Scientist: The target is a bacterial DUF5615 domain-containing protein: MLALYLDEDSMDQSLVAALRARGVDVITATEAGMLGRSDSEQLDYATGQGRMLYTFNRGDFYRLHTQYLTEGKSHRGIILAPQQRYSIGEQLRQILDLISVKTIEQMENNVEFIKG

The starting minibinder is: MSFKELEKLMDRVARQLKENFSKEEFKELLRQMLENALKRQPFDPKDIEELYKRLAKKYWGDQ

Folding the sequences together gives this model.
Amino acid sequence: MLALYLDEDSMDQSLVAALRARGVDVITATEAGMLGRSDSEQLDYATGQGRMLYTFNRGDFYRLHTQYLTEGKSHRGIILAPQQRYSIGEQLRQILDLISVKTIEQMENNVEFIKG
Amino acid sequence: MSFKELEKLMDRVARQLKENFSKEEFKELLRQMLENALKRQPFDPKDIEELYKRLAKKYWGDQ
Repeated sequence: MLALYLDEDSMDQSLVAALRARGVDVITATEAGMLGRSDSEQLDYATGQGRMLYTFNRGDFYRLHTQYLTEGKSHRGIILAPQQRYSIGEQLRQILDLISVKTIEQMENNVEFIKG
Repeated sequence: MSFKELEKLMDRVARQLKENFSKEEFKELLRQMLENALKRQPFDPKDIEELYKRLAKKYWGDQ
């Protein structure tokens, strides 16, 4: 099963608890000691841990993704979600659906958009 | 990477941008990515400008 890293803005306590109750391997920016770190530091951390990065910051992380592509630098996948459009239950459902149909290979060096 | 490889990559990126971002975000991110490619390899800047214009026209109809 795909493992997740949730950045500072996406690590809602209720969402984290719900994901873990469903057996999803989740670490937050707080737990990883990554608060205040740059986007590239967080993506590199998640990559080194074998984790996909989940974030509401679609623009900044898509930009970082394209920089990695042109530099030939790798990451383990990024899930880009809209902020403030979803209940915790809907966020949970969308994440579970995505990780149930995607393989590690499909997510490597790729982004997935959660739609509103 | 070769210029042909860059073209393929940029078409994939442009398609994702069209589907998920505004026109202004599309143009900004596409330009930034192509500028980064120029910093890393000795692509002809004229070819890069042509590629940008071609992708903008393909996905947004810009002349």

Colleague: Every structure and outcome here reflects a computed view of the interface, not a laboratory measurement.

Scientist: The first candidate is Phe21→Leu, in a binder loop where phenylalanine rests against target Arg58, Tyr62 and Phe113. How does it fare against the starting design?

Colleague: It is predicted to fare far worse, so the start remains the incumbent. No reliable binding pose emerges. Leucine is also hydrophobic, but probably cannot fill the space of the flat ring.

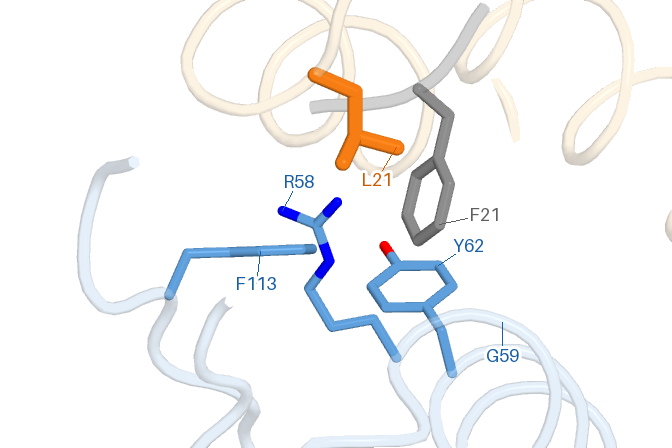
Phe21→Leu, with the old side chain gray, the new one orange, and target Arg58, Gly59, Tyr62 and Phe113 blue. In every panel, a dashed line is a polar contact in that particular model; the description keeps to bonds found in a majority of the models.

Scientist: Asn20, in the binder's first helix, makes a backbone hydrogen bond with target Arg58 and touches Phe113. What does Asn20→Pro do to engagement?

Colleague: Far weaker engagement is predicted, and the binder cannot be placed with confidence. Proline lacks a backbone amide hydrogen and may distort the helix end beside binder Phe21.

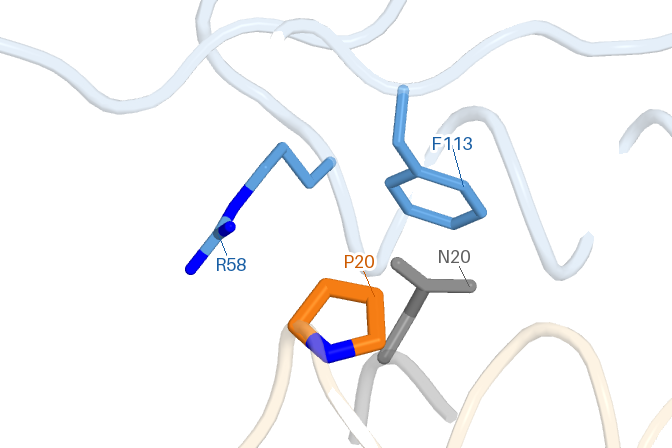
Asn20→Pro, with target Arg58 and Phe113.

Scientist: Gln32, in the binder's second helix, lies against target Arg63 and hydrogen-bonds to it. Which binds more tightly, Gln32→Leu or the incumbent?

Colleague: The candidate, by prediction, and it becomes the incumbent. Leucine gives up the hydrogen bond but still touches Arg63, while binder Gln16 gains a hydrogen bond to the backbone of target Val111. Leucine may suit the arginine's hydrocarbon stem.

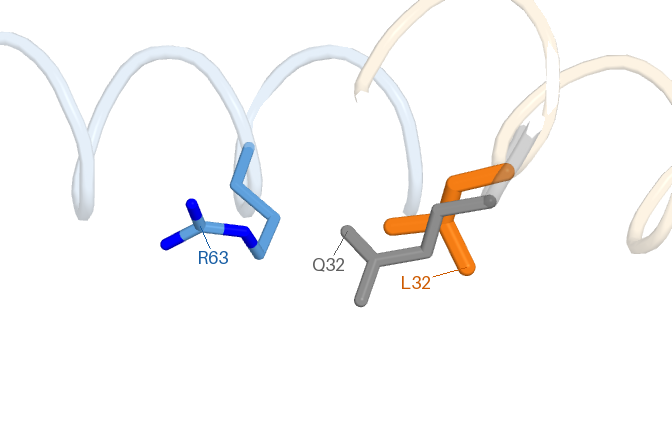
Gln32→Leu, with target Arg63.

Scientist: Asn36, on the same binder helix, only grazes target Gln67 and Thr70. Should Asn36→Asp bind worse than the incumbent?

Colleague: No, it is expected to bind better, and is carried forward with Leu32. Aspartate forms a salt bridge with target Arg63, and that charge pairing plausibly drives the gain. Binder Phe21 and Leu29 now reach target Gly59, and binder Met33 reaches target Tyr62. Meanwhile, binder Gln16 leaves target Val111 and Phe113, and Leu29 leaves Arg63.

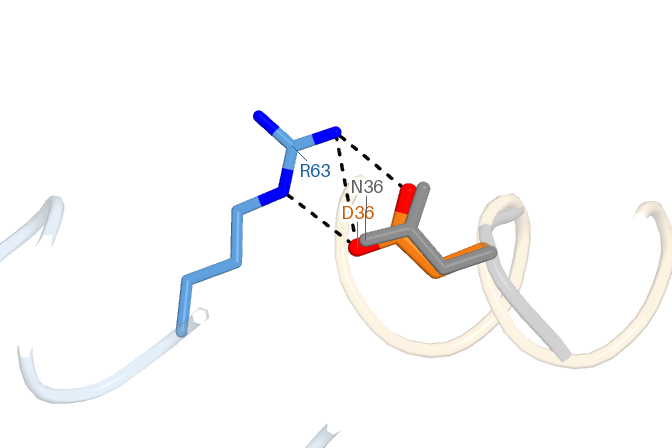
Asn36→Asp, with target Arg63 and the old binder overlaid on the new pose.

Scientist: Binder Phe21 now touches target Arg58, Gly59, Tyr62 and Phe113, while the second helix's Met33 covers target Tyr62, Arg63 and Thr66. Does Phe21→Thr/Met33→Phe improve complementarity?

Colleague: No, predicted binding worsens greatly. Threonine keeps only Phe113, and the new phenylalanine only Thr66. Binder Asn20 loses its bond to Arg58, although binder Glu25 gains a salt bridge there. Lost packing around Tyr62 is a likely cause, but neither replacement can be blamed alone.

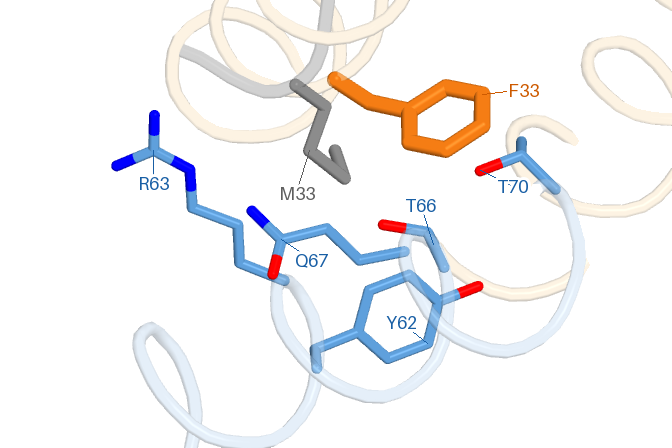
Met33→Phe, with target Tyr62, Arg63, Thr66, Gln67 and Thr70.

Scientist: Glu19, in the binder's first helix, has no lasting contact with the target. How does Glu19→Ile fare?

Colleague: Worse, in the prediction. Isoleucine makes no lasting contact either, and binder Phe21 loses touch with target Tyr62. The effect may be indirect, since isoleucine is less comfortable than glutamate on an exposed helix surface.

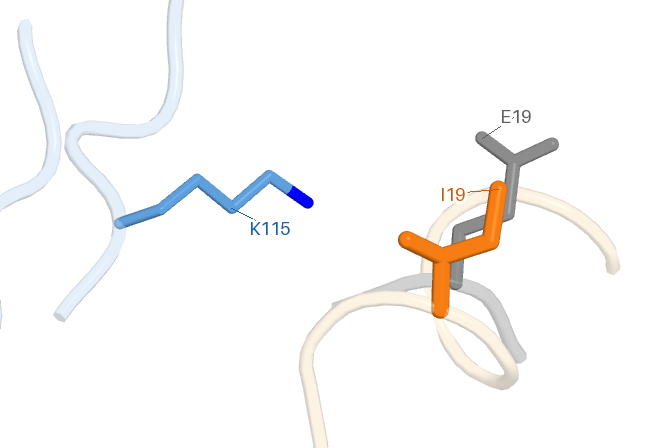
Glu19→Ile, with target Lys115.

Scientist: Phe21→Trp/Arg40→Lys changes the binder's loop ring beside target Tyr62 and its second-helix arginine, which touches target Gln67 and forms a salt bridge with Glu71. What happens to engagement?

Colleague: It is expected to be far weaker. Tryptophan keeps target Arg58, Tyr62 and Phe113, but neither it nor binder Leu29 reaches target Gly59. Lysine keeps the salt bridge without arginine's packing. Either change could be responsible.

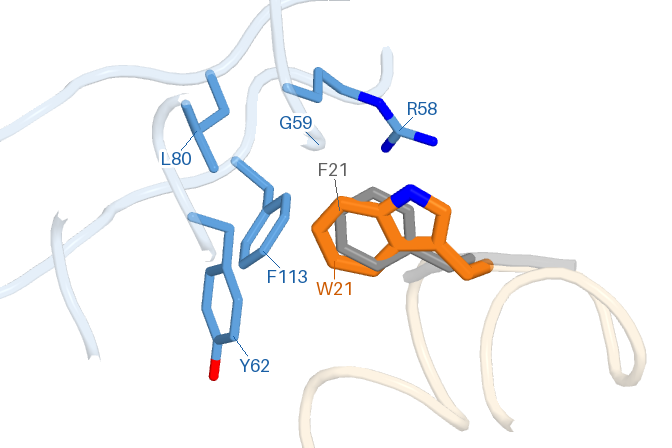
Phe21→Trp, with target Arg58, Gly59, Tyr62, Leu80 and Phe113.

Scientist: Leu9, in the binder's first helix, leans on target Leu69. Which binds more tightly, Leu9→Ile or the incumbent?

Colleague: Neither; they are modelled as about equivalent, so leucine stays. Isoleucine touches target Leu69 and Thr70, and binder Met10 and Val13 reach target Thr66. Either aliphatic side chain seems adequate, and the extra contacts bring no clear benefit.

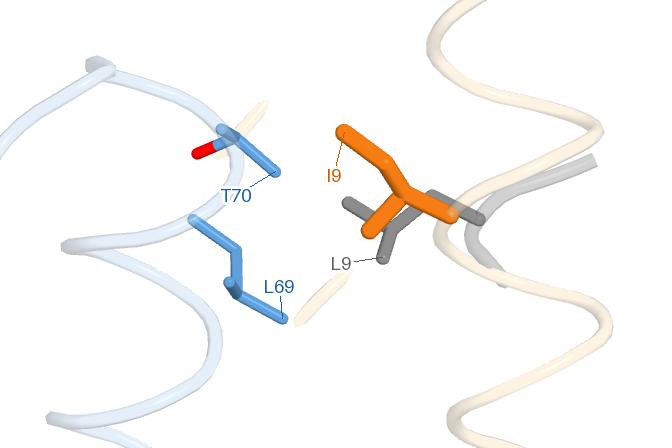
Leu9→Ile, with target Leu69 and Thr70.

Scientist: Binder Met33 lies across target Tyr62, Arg63 and Thr66. Should Met33→Gln bind worse?

Colleague: No, predicted binding is about the same, and methionine stays. Glutamine keeps those neighbours and adds a hydrogen bond to Thr66, which binder Met10 also reaches. Its similar length probably preserves the fit, while the bond may offset the cost of burying a polar group.

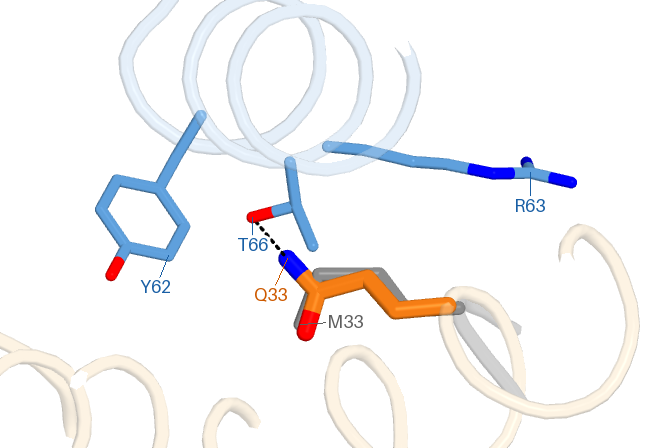
Met33→Gln, with target Tyr62, Arg63 and Thr66.

Scientist: Does Phe21→Trp alone improve complementarity where the binder's loop meets target Arg58, Gly59, Tyr62 and Phe113?

Colleague: No, computed binding is far worse. Tryptophan again misses Gly59 while keeping the others, and binder Gln16 gains contact with Phe113. This replacement is therefore damaging even without Arg40→Lys, probably because the double ring is too bulky to sit as phenylalanine does.

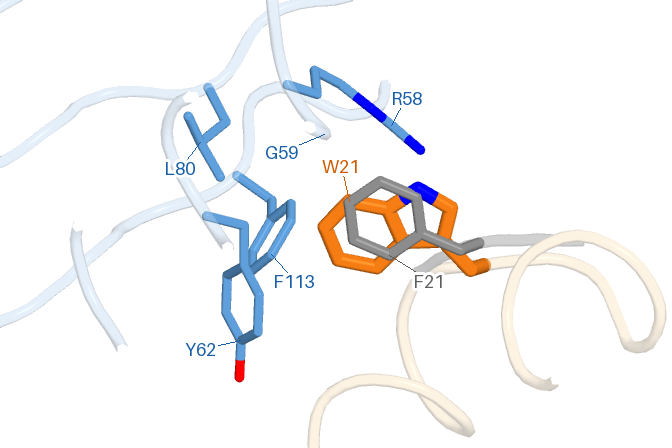
Phe21→Trp, with target Arg58, Gly59, Tyr62, Leu80 and Phe113.

Scientist: Val13, in the binder's first helix, sits against target Tyr62. How does Val13→Thr fare?

Colleague: It is predicted to fare worse. Threonine still touches Tyr62, so the contacts do not explain the drop. A hydroxyl in place of a methyl may be less welcome against the aromatic ring.

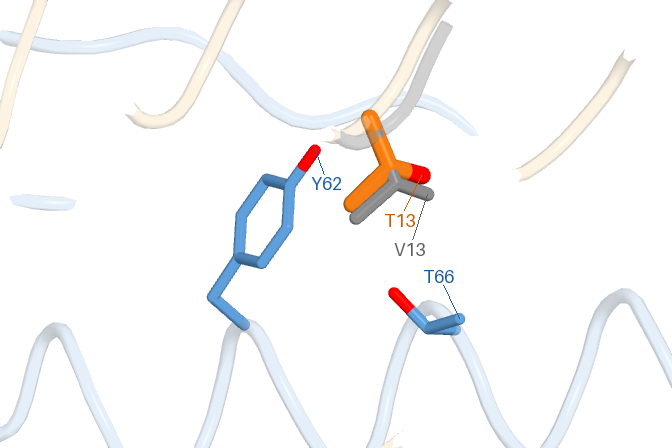
Val13→Thr, with target Tyr62 and Thr66.

Scientist: Binder Leu9 touches target Leu69, and binder Arg40 meets target Gln67 and Glu71. What does Leu9→Tyr/Arg40→Lys mean for engagement?

Colleague: Far weaker engagement is predicted, and the pose shifts. Tyrosine finds no stable contact, and lysine hydrogen-bonds to the Leu69 backbone instead of pairing with Glu71. Target Tyr62 loses its packing with binder Val13 and its hydrogen bond with binder Gln16. New contacts, including a salt bridge from binder Glu28 to target Arg63, apparently do not compensate. Tyrosine's bulk may displace the binder, but its effect is not isolated.

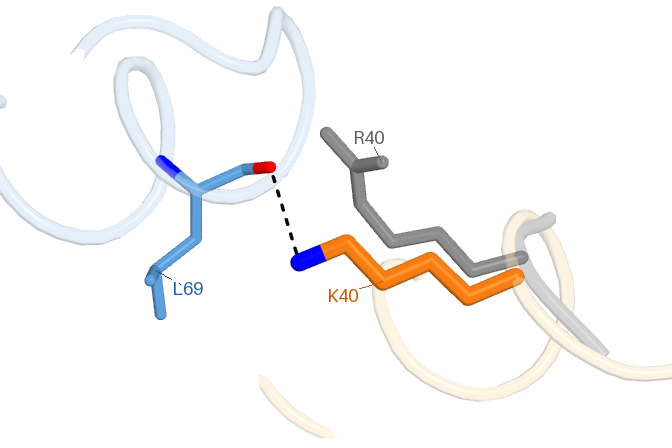
Arg40→Lys, with target Leu69 and the old binder overlaid on the new pose.

Scientist: Val13→Tyr/Arg40→Ser changes the binder's valine on target Tyr62 and its arginine paired with target Glu71. Does the candidate or the incumbent bind more tightly?

Colleague: The incumbent, by prediction. Tyrosine spreads over target Tyr62, Thr66 and Leu69, but binder Leu9 loses Leu69. Serine only brushes target Thr70, while binder Asp36 gains a hydrogen bond to target Gln67. The missing Glu71 salt bridge, crowding by tyrosine, or both could explain the decline.

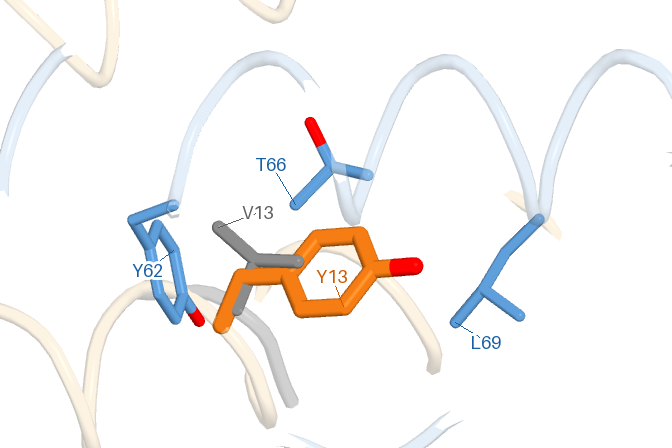
Val13→Tyr, with target Tyr62, Thr66 and Leu69.

Scientist: Gln16, in the binder's first helix, touches target Tyr62 and hydrogen-bonds to it. Should Gln16→Trp bind worse?

Colleague: Yes, it is expected to bind far worse, with no dependable pose. Tryptophan probably cannot reproduce the slim amide's bonding geometry and may crowd the site.

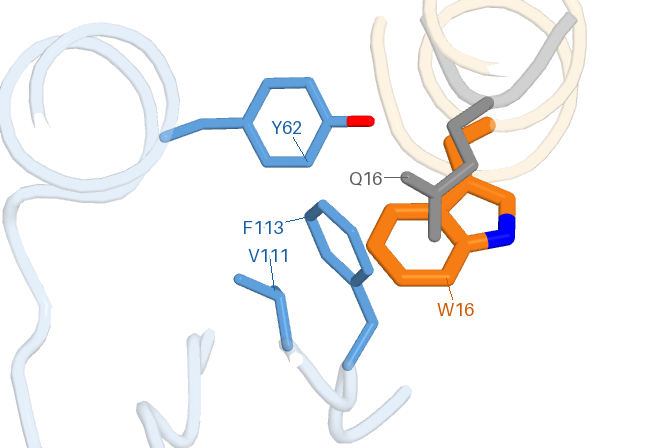
Gln16→Trp, with target Tyr62, Val111 and Phe113.

Scientist: Leu6, early in that binder helix, makes only glancing contact with target Thr70. Does Leu6→Ser improve complementarity?

Colleague: No, modelled binding worsens. Serine has no persistent target contact, and binder Phe21 slips off target Tyr62. Leucine may support the binder's own fold in a way that a small polar residue cannot.

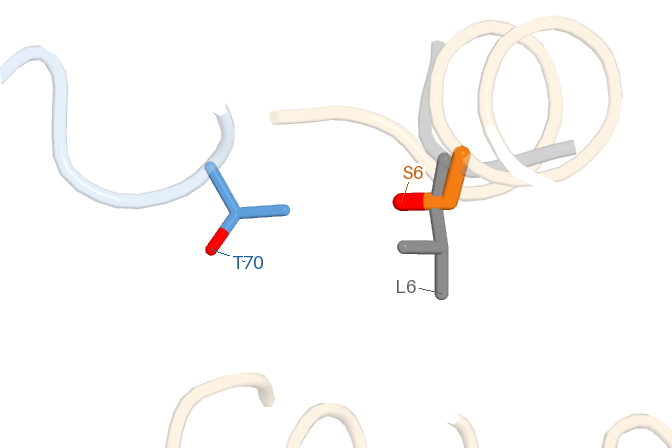
Leu6→Ser, with target Thr70.

Scientist: Binder Arg40 lies along target Gln67 and Glu71, pairing with the latter's charge. How does Arg40→Tyr fare?

Colleague: The prediction has it faring worse. Tyrosine touches both residues and hydrogen-bonds to Gln67, but the salt bridge is gone. That suggests the positive charge matters beyond the packing.

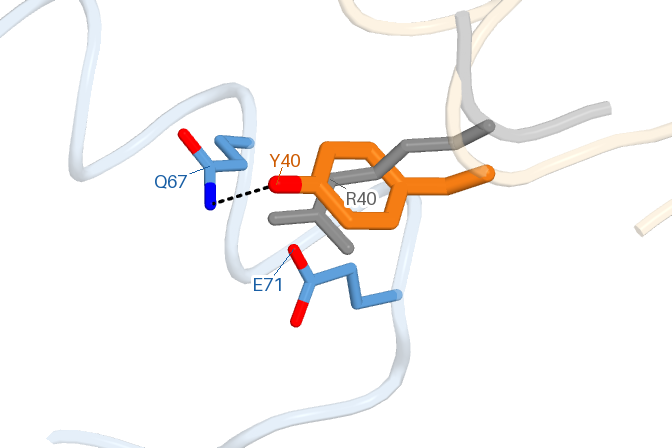
Arg40→Tyr, with target Gln67 and Glu71.

Scientist: Leu17, in the binder's first helix, rests on target Tyr62, while Ala37, in its second, has no consistent target contact. What does Leu17→Met/Ala37→Val do to engagement?

Colleague: Stronger engagement is predicted, making this the incumbent. Methionine keeps Tyr62, and valine reaches target Thr70. Binder Met10 and Val13 meet target Thr66, and Val13 gains a backbone hydrogen bond with Tyr62. Flexible methionine may let the helix settle while valine fills a gap, but their contributions cannot be separated.

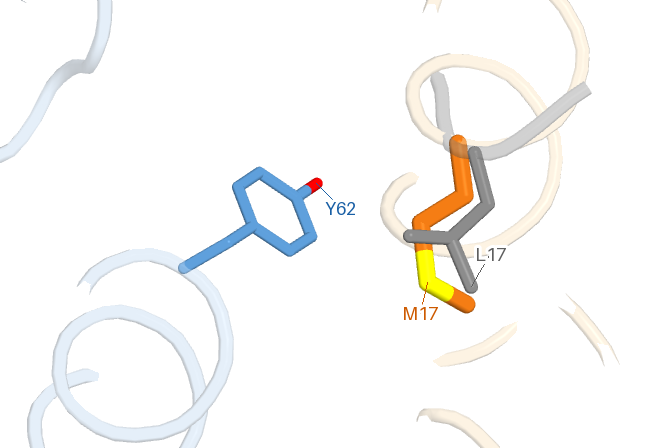
Leu17→Met, with target Tyr62.

Scientist: Which design is best overall?

Colleague: The one carrying Leu17→Met/Gln32→Leu/Asn36→Asp/Ala37→Val, which has a confidently modelled interface and is predicted to bind far better than the start: MSFKELEKLMDRVARQMKENFSKEEFKELLRLMLEDVLKRQPFDPKDIEELYKRLAKKYWGDQ

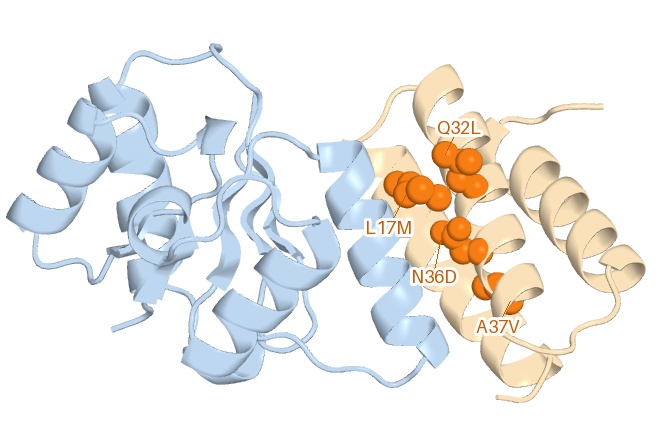
The final complex, with the target pale blue, the binder pale orange, and side chains that differ from the start as orange spheres.

Scientist: What does this target want from a binder?

Colleague: The predictions favor close packing around target Tyr62. The binder supplies it with phenylalanine at 21, valine at 13, a hydrogen-bonding glutamine at 16, and a long, flexible methionine or glutamine at 33, while its Asn20 meets target Arg58 and Phe113. Leucine or isoleucine at binder position 9 suits target Leu69, and binder Met17 and Val37 are favored as a pair.

They also favor matched charges: binder Asp36 opposite target Arg63, with binder Leu32 alongside, and binder Arg40 opposite target Glu71.

On the binder, they argue against leucine or tryptophan at 21, proline at 20, tryptophan at 16, threonine at 13 and an uncharged residue at 40. They also favor keeping its Leu6 and Glu19, even though these make little or no contact with the target.